# Nanobody variants against a glycoside hydrolase family 43 C-terminal domain

The target is the glycoside hydrolase family 43 C-terminal domain-containing protein of Bacteroides caecigallinarum, possibly just one domain of it.

Target sequence: MMKLKNYLIWGLLSLFMVSLSSCSDDDKDLGSSSDLVGNWELISSHYYIKINGQIIDEERDFDLGDVIRFNSDGTIYEDGDVAQWSYEGGQIRLEYDGEVNYVPVKSLTSSRLEIEFTEKGTEDGATYEYYENMVYKKISD

Starting nanobody, numbered sequentially rather than by an antibody scheme: QVQLQESGGGLVQPGGSLRLSCAASGSVRKIRLTGWYRQPPGKQREWVATINRKDDTKYADSVKGRFAISRDNAKNTVYLQMNDLKPEDTAVYYCNAIRRYGQSWGQGTQVTVSS

The two are predicted to dock like this:
């Protein structure tokens, strides 16, 4: 269990209660790790953050054209950063500098990757919601 | 990873001013939202103000008109200018940065407003 990940989780719990937030369809076309290998270009993006039902931040169509490279050796290059990845249970596991994050996959084919993530919590009547949807197209193997 | 370091807290009389700073380091390009929260004595942590990547700002009603959040991207630093301070503003002030996969917190800086 990595120190920074534990600290972030504890921080969220102390400020907001985390509720069940993942959205996973019955659609089982989640592909395999070999589908992820390649270069992926961001073509659609959206996130928002709510506190007490009020959107305090929202962006659409940001960072379009950014490229992520998933290598067959388990490395990933994004934005000059190098990390480790694996794909299991419909989630991309990312490990960077001792920190592990899981990225839920809504759909994955040989040419399209869609990520959709929702996290909600409550602390002392204050509510928190985070939403993200990102779509990538594969531009090369 | 993002690391946050607050500074600028202290003791001030009612009606006074302070400016808090939150210096960010690490993967700062991926920060989506930076904000200030505070924990008054014996109370729970509460939201104060936020600033997003487009410099849109939002404030809790209790500080609106008295506090101003701003950012200096060249220094990767977010400021909270606190004017017309009141005893109820006494709290530990925490900086927070929200990224795609989570958030980072600073360790806090004490602000005490007393006559």
């Amino acid at each position: 269990m990595m120190k920074l990940k534990n600290y972030l989780i504890w921080g969220l719990l102390s400020l907001f209660m985390v509720s069940l937030s993942s959205c996973s369809d019955d659609d089982k076309d989640l592909g395999s790790s070999s589908d992820l290998v390649g270069n992926w270009e961001l073509i659609s993006s959206h996130y928002y953050i709510k506190i007490n039902g009020q959107i305090i931040d929202e962006e659409r169509d940001f960072d379009l054209g950014d490229v992520i490279r998933f290598n067959s050796d388990g490395t990933i290059y994004e934005d000059g950063d190098v990390a480790q990845w694996s794909y299991e249970g419909g989630q991309i596991r990312l490990e960077y500098d001792g920190e592990v994050n899981y990225v839920p996959v809504k759909s994955l084919t040989s040419s399209r990757l869609e990520i959709e993530f929702t996290e909600k919590g409550t602390e002392d009547g204050a509510t928190y919601e985070y939403y993200e949807n990102m779509v990538y197209k594969k531009i090369s193997d | 990873q993002v690391q946050l370091q607050e500074s600028g807290g202290g003791l001030v009389q009612p009606g006074g001013s302070l400016r808090l700073s939150c210096a960010a380091s690490g993967s700062v390009r991926k920060i989506r939202l930076t904000g200030w929260y505070r924990q008054p004595p014996g109370k729970q942590r509460e939201w104060v103000a936020t600033i997003n990547r487009k410099d849109d700002t939002k404030y809790a009603d209790s500080v609106k008109g008295r506090f101003a959040i701003s950012r200096d991207n060249a220094k990767n630093t977010v400021y909270l200018q606190m004017n017309d301070l009141k005893p109820e503003d006494t709290a530990v002030y925490y900086c927070n940065a929200i990224r795609r996969y989570g958030q980072s917190w600073g360790q806090g800086t004490q602000v005490t407003v007393s006559s």

All structures and binding outcomes here are computed predictions, and none has been measured in an experiment.

## The CDR2 loop

Would the Arg53 to Tyr variant, mutated in CDR2, bind better or worse than the starting nanobody?

Result: Better, by prediction. Arg53 forms salt bridges with target Glu59 and Asp63, whereas Tyr53 rests against target Phe62. The pose shifts and the binder's Lys54 pairs with Glu59, so the gain may come from adding an aromatic contact while a neighbour covers the charge. This variant becomes the parent, the best design so far and the base for further mutations.

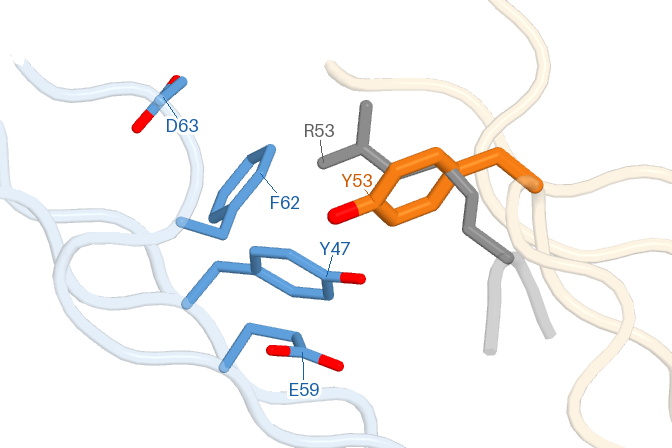
Arg53 to Tyr near target Glu59, Phe62 and Asp63, with the old side chain gray, the new one orange and target residues blue. The close-ups each come from a single predicted structure, whose polar contacts are dashed; the text follows the consensus of the predictions, so the two can differ.

Is Asn52 to Tyr, next door in CDR2, an upgrade?

Result: No, it is a large predicted downgrade, and the parent stays. Asn52 lies against target Asp57 and hydrogen bonds to it. With tyrosine, no reliable binding arrangement emerges, perhaps because this spot needs a short polar side chain.

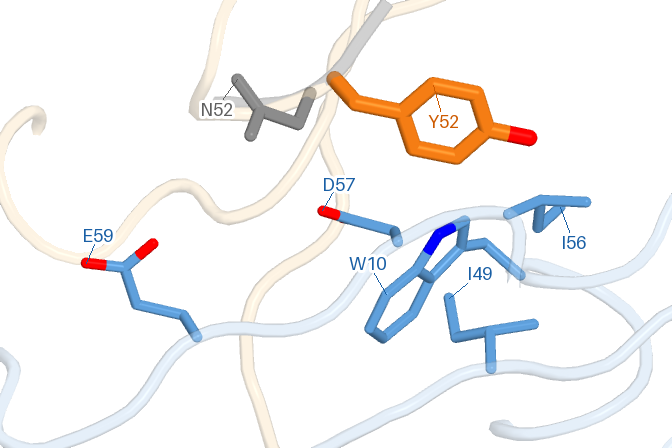
Asn52 to Tyr, with target Ile49, Ile56, Asp57 and Glu59.

## Position 32 and the CDR3 loop

Would Arg32 to Phe, in CDR1, be expected to raise or lower binding?

Result: Neither; binding would likely stay about level, so Arg32 remains. The arginine contacts target Tyr47 and Phe62, hydrogen bonds to Tyr130 and pairs with Glu132. Phenylalanine sits against all three rings, which may offset the lost polar bonds.

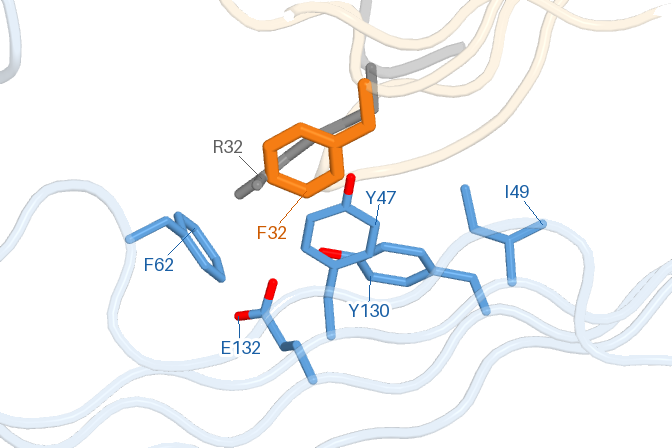
Arg32 to Phe among target Tyr47, Phe62, Tyr130 and Glu132.

Do Arg32 to Lys in CDR1 and Arg100 to Val in CDR3 together affect binding?

Result: They seem to: predicted binding weakens sharply, and both are dropped. The variant has no dependable pose. In the parent, Arg100 bridges target Glu78 and Glu132 and lies against Phe117 and Met134. Valine has neither that charge nor that reach, making it the likelier culprit, though the pair is not separated.

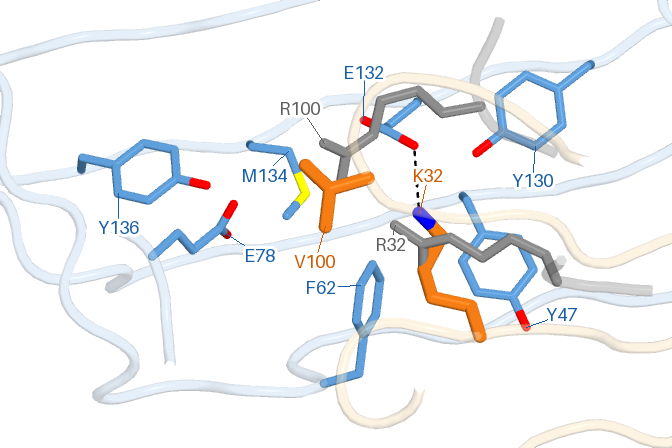
Arg32 to Lys and Arg100 to Val, with target Tyr47, Glu78, Tyr130, Glu132 and Met134.

Is the nanobody a worse binder after Gly102 to Asn in CDR3?

Result: Yes, it is predicted to bind worse, so the parent stands. The backbone of Gly102 hydrogen bonds to target Glu119. Asn102 only grazes target Glu99 in a shifted pose, apparently giving up that bond for little in return.

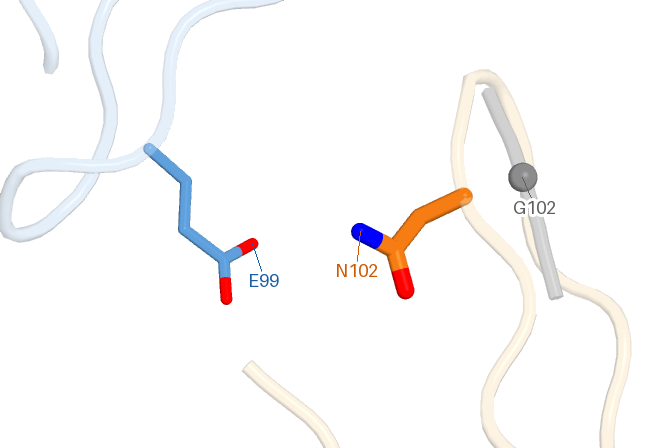
Gly102 to Asn near target Glu99, with the old binder overlaid on the new pose.

Should Gln103 to Leu, also in CDR3, go into an affinity-maturation round?

Result: No; it seems to undermine predicted binding and is left out. Gln103 lies against target Trp10 and Tyr128, while leucine merely brushes Glu119 and Tyr130. The pose moves and the binder's Arg100 loses its salt bridge to target Glu132, so the cost may extend beyond the mutated site.

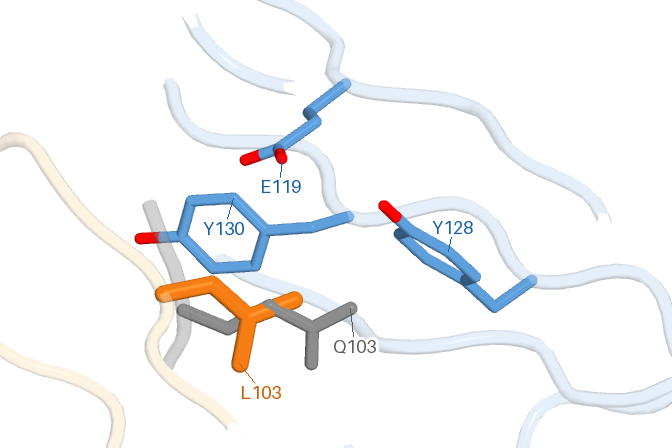
Gln103 to Leu near target Glu119, Tyr128 and Tyr130, with the old binder overlaid on the new pose.

Would the Arg32 to Leu variant bind better or worse than the parent?

Result: Neither; the prediction is about the same, and the parent is kept. Of the arginine's target partners, leucine retains only Tyr130, and the pose shifts. The contacts do not explain why this costs so little, but position 32 appears tolerant.

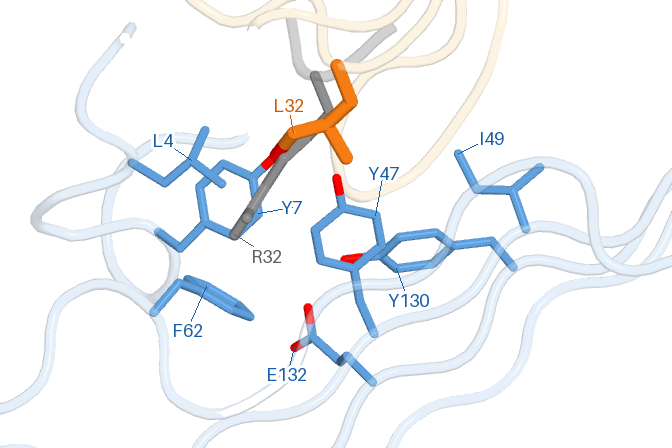
Arg32 to Leu, with target Tyr47, Phe62, Tyr130 and Glu132.

Is Lys30 to Tyr in CDR1, combined with Arg100 to Glu, an upgrade?

Result: No, it is a steep predicted downgrade, and neither is kept. The model finds no convincing pose. Lys30 can no longer pair with target Asp79, and Glu100 puts a negative charge where arginine engages target Glu78 and Glu132. Repulsion is plausible, though either mutation could contribute.

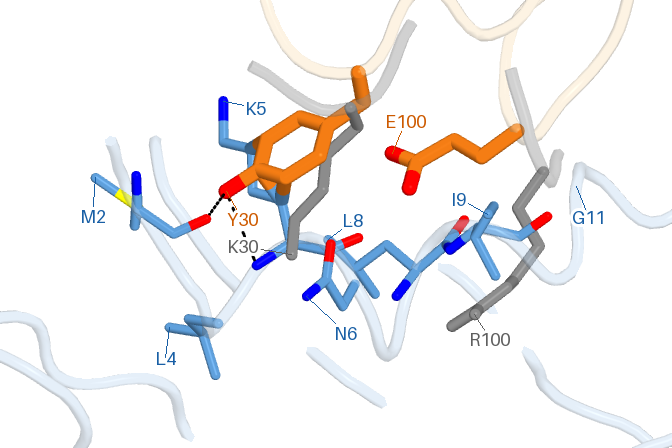
Lys30 to Tyr and Arg100 to Glu, with target residues including Met2, Leu4, Lys5 and Asn6.

Would Gly102 to Lys be expected to raise or lower binding?

Result: Lower it, most likely, so the parent is unchanged. The backbone bond to target Glu119 disappears, the pose shifts, and Lys102 finds no lasting partner. A positive charge alone seems insufficient here, even against so acidic a target.

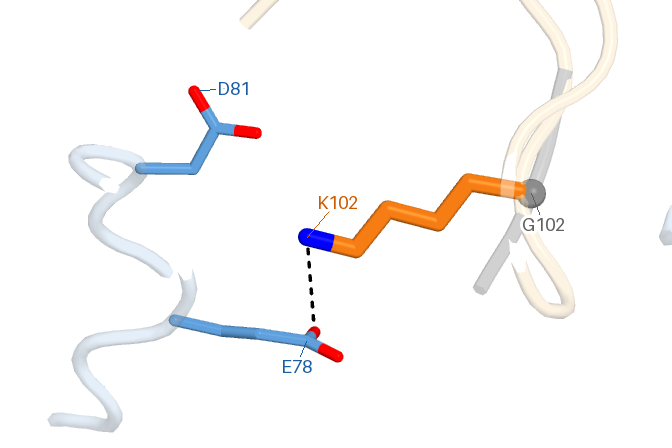
Gly102 to Lys near target Glu78 and Asp81, with the old binder overlaid on the new pose.

Does Gly102 to Arg affect how the nanobody binds?

Result: It seems to: predicted binding improves greatly, and this variant becomes the parent. In place of the backbone bond to target Glu119, Arg102 forms a salt bridge with Asp81 and lies against Tyr96. Its long side chain and flat guanidinium group may serve an acid and a ring at once, as asparagine and lysine do not. The binder's Gln1 also gains hydrogen bonds to target Asp81 and Asp97.

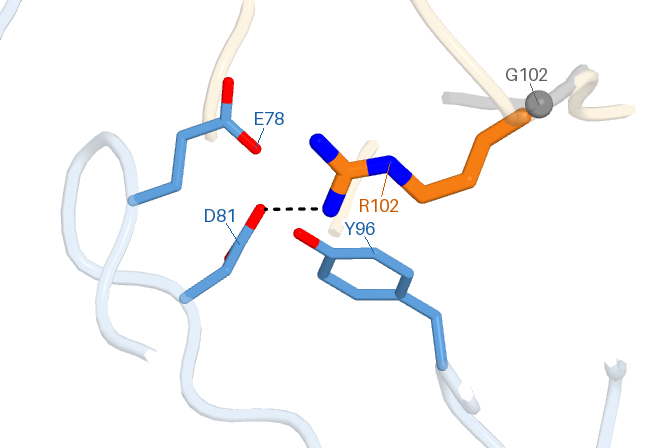
Gly102 to Arg near target Glu78, Asp81 and Tyr96, with the old binder overlaid on the new pose.

## CDR1 and the loops around it

Is the nanobody a worse binder after Arg29 to His in CDR1?

Result: No, it is predicted to bind about the same, and Arg29 stays. Both side chains only skim target Asp79, so there is probably little to lose.

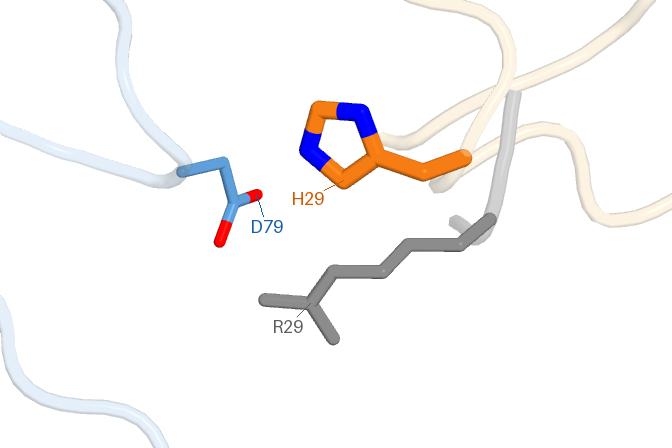
Arg29 to His beside target Asp79.

Should Lys30 to Gln in CDR1 and Lys58 to Val in CDR2 go into an affinity-maturation round?

Result: No; together they badly undermine predicted binding and are discarded. Lys30 now pairs with target Asp63 and Asp66, whereas glutamine makes only glancing contact with Asp79 and Asp81 in a shifted pose. Val58 still touches target Ile56, as the lysine does. The lost salt bridges are the more visible damage, but both mutations remove positive charge.

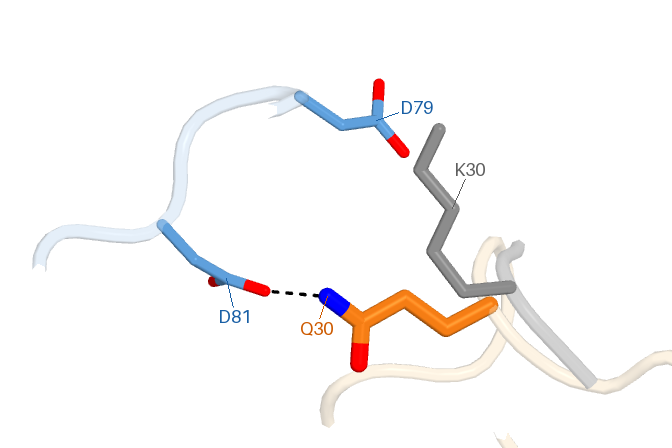
Lys30 to Gln near target Asp79 and Asp81, with the old binder overlaid on the new pose.

Would a variant with Arg32 to Lys and, in CDR3, Ile98 to Val bind better or worse than the parent?

Result: Better, according to the model, and both mutations enter the new parent. Lys32 keeps the arginine's contacts with target Tyr47, Phe62, Tyr130 and Glu132, adding packing on Tyr130 but losing a salt bridge to Asp63. Val98 retains target Ile49 and Tyr130 and releases Tyr128. These small differences do not clearly explain the gain, and neither mutation can be credited alone. That Lys32 is accommodated here does point to Val100 as the trouble in the earlier pairing.

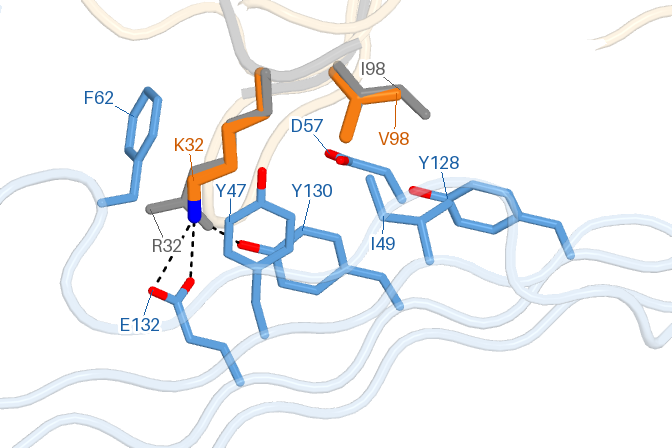
Arg32 to Lys and Ile98 to Val, with target Tyr47, Ile49, Phe62, Tyr128, Tyr130 and Glu132.

Is Leu33 to Tyr in CDR1, together with Lys58 to Asn, an upgrade?

Result: No, it is a major predicted downgrade, so the parent holds. Leu33 and Lys58 both contact target Ile56, and neither replacement does. Tyr33 keeps target Ile49 and hydrogen bonds to Asp57, but Asn58 has no stable contact. The pose shifts, and the binder's Lys32 loses its salt bridge to target Glu132. Uncovering the hydrophobic Ile56 may be part of the cost.

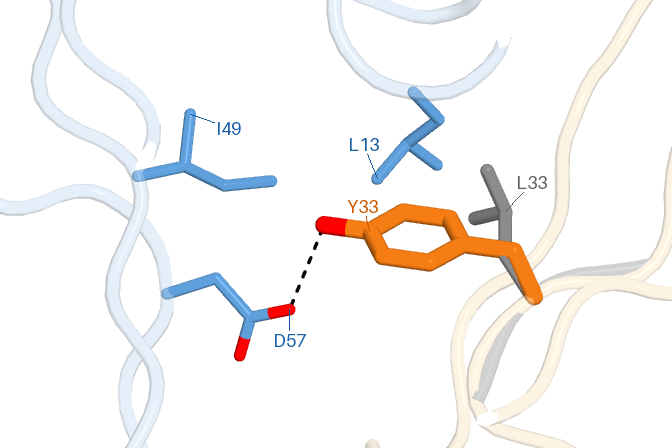
Leu33 to Tyr near target Ile49 and Asp57, with the old binder overlaid on the new pose.

Would Leu33 to Arg, with Arg99 to Asn in CDR3, be expected to raise or lower binding?

Result: Lower it, most likely, and both are set aside. The nanobody docks differently. Arg33 leaves target Ile49 and Ile56 for Tyr47, Phe62, Tyr130 and Glu132, the site that Lys32 fills in the parent. Asn99 offers nothing steady in place of the arginine's salt bridge to target Asp81. Either loss could matter.

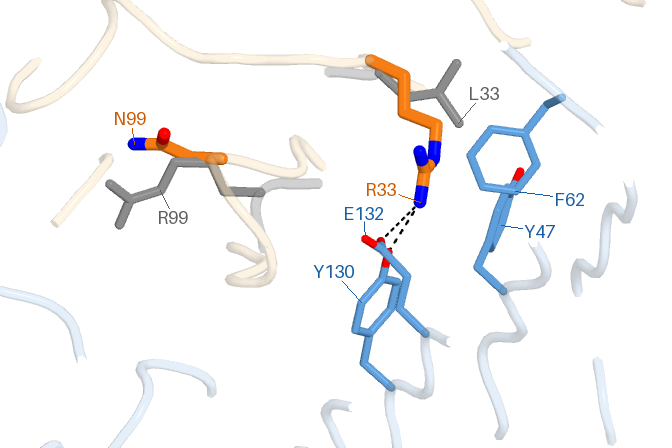
Leu33 to Arg and Arg99 to Asn, with target Tyr47, Phe62, Tyr130 and Glu132 and the old binder overlaid on the new pose.

Does Asn52 to Gln, in CDR2, affect binding?

Result: It seems to: predicted binding weakens severely, and Asn52 is retained. Glutamine hydrogen bonds to the backbone of target Ile56 instead of to Asp57. The pose moves, and the binder's Lys32 loses its salt bridge to target Glu132. Together with the tyrosine variant, this suggests that even one extra methylene is too much here.

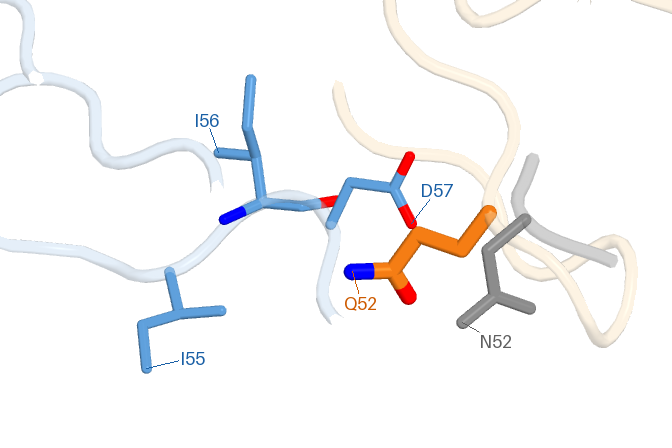
Asn52 to Gln beside target Ile55, Ile56 and Asp57.

## The whole interface

The best design carries Arg32 to Lys, Arg53 to Tyr, Ile98 to Val and Gly102 to Arg. Its interface is confidently modelled, and it is predicted to bind far better than the starting nanobody.

Final sequence: QVQLQESGGGLVQPGGSLRLSCAASGSVRKIKLTGWYRQPPGKQREWVATINYKDDTKYADSVKGRFAISRDNAKNTVYLQMNDLKPEDTAVYYCNAVRRYRQSWGQGTQVTVSS

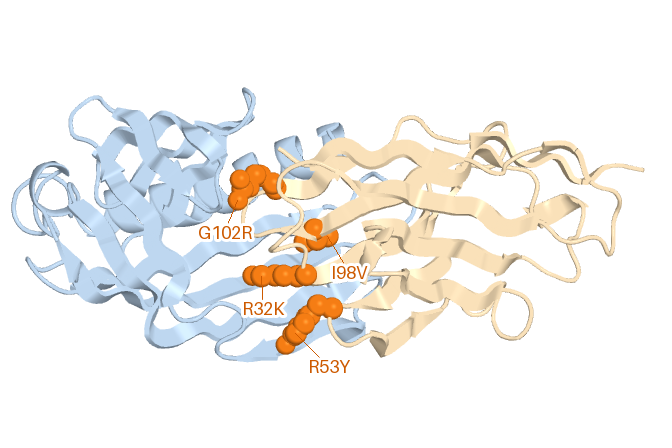
The final complex, with the target pale blue, the binder pale orange and side chains that differ from the start as orange spheres.

The predictions favor positive side chains placed to reach the target's acids. Arg102 pairs with target Asp81 while lying against Tyr96, and neither lysine nor asparagine substitutes for it. Arg100 engages target Asp63, Glu78 and Glu132, Lys30 pairs with Asp66, and Arg99 with Asp81. Removing these last three charges looks unfavorable, although each is only mutated alongside another position.

They also favor nonpolar contact between the charges: Tyr53 against target Phe62, Leu33 and the stem of Lys58 against Ile56, and Val98 against Ile49 and Tyr130. Position 32, among the target's aromatic rings, accepts several side chains, and position 29 tolerates histidine. The predictions argue against leucine in place of Gln103, and strongly against lengthening or enlarging Asn52, whose short amide appears well matched to target Asp57.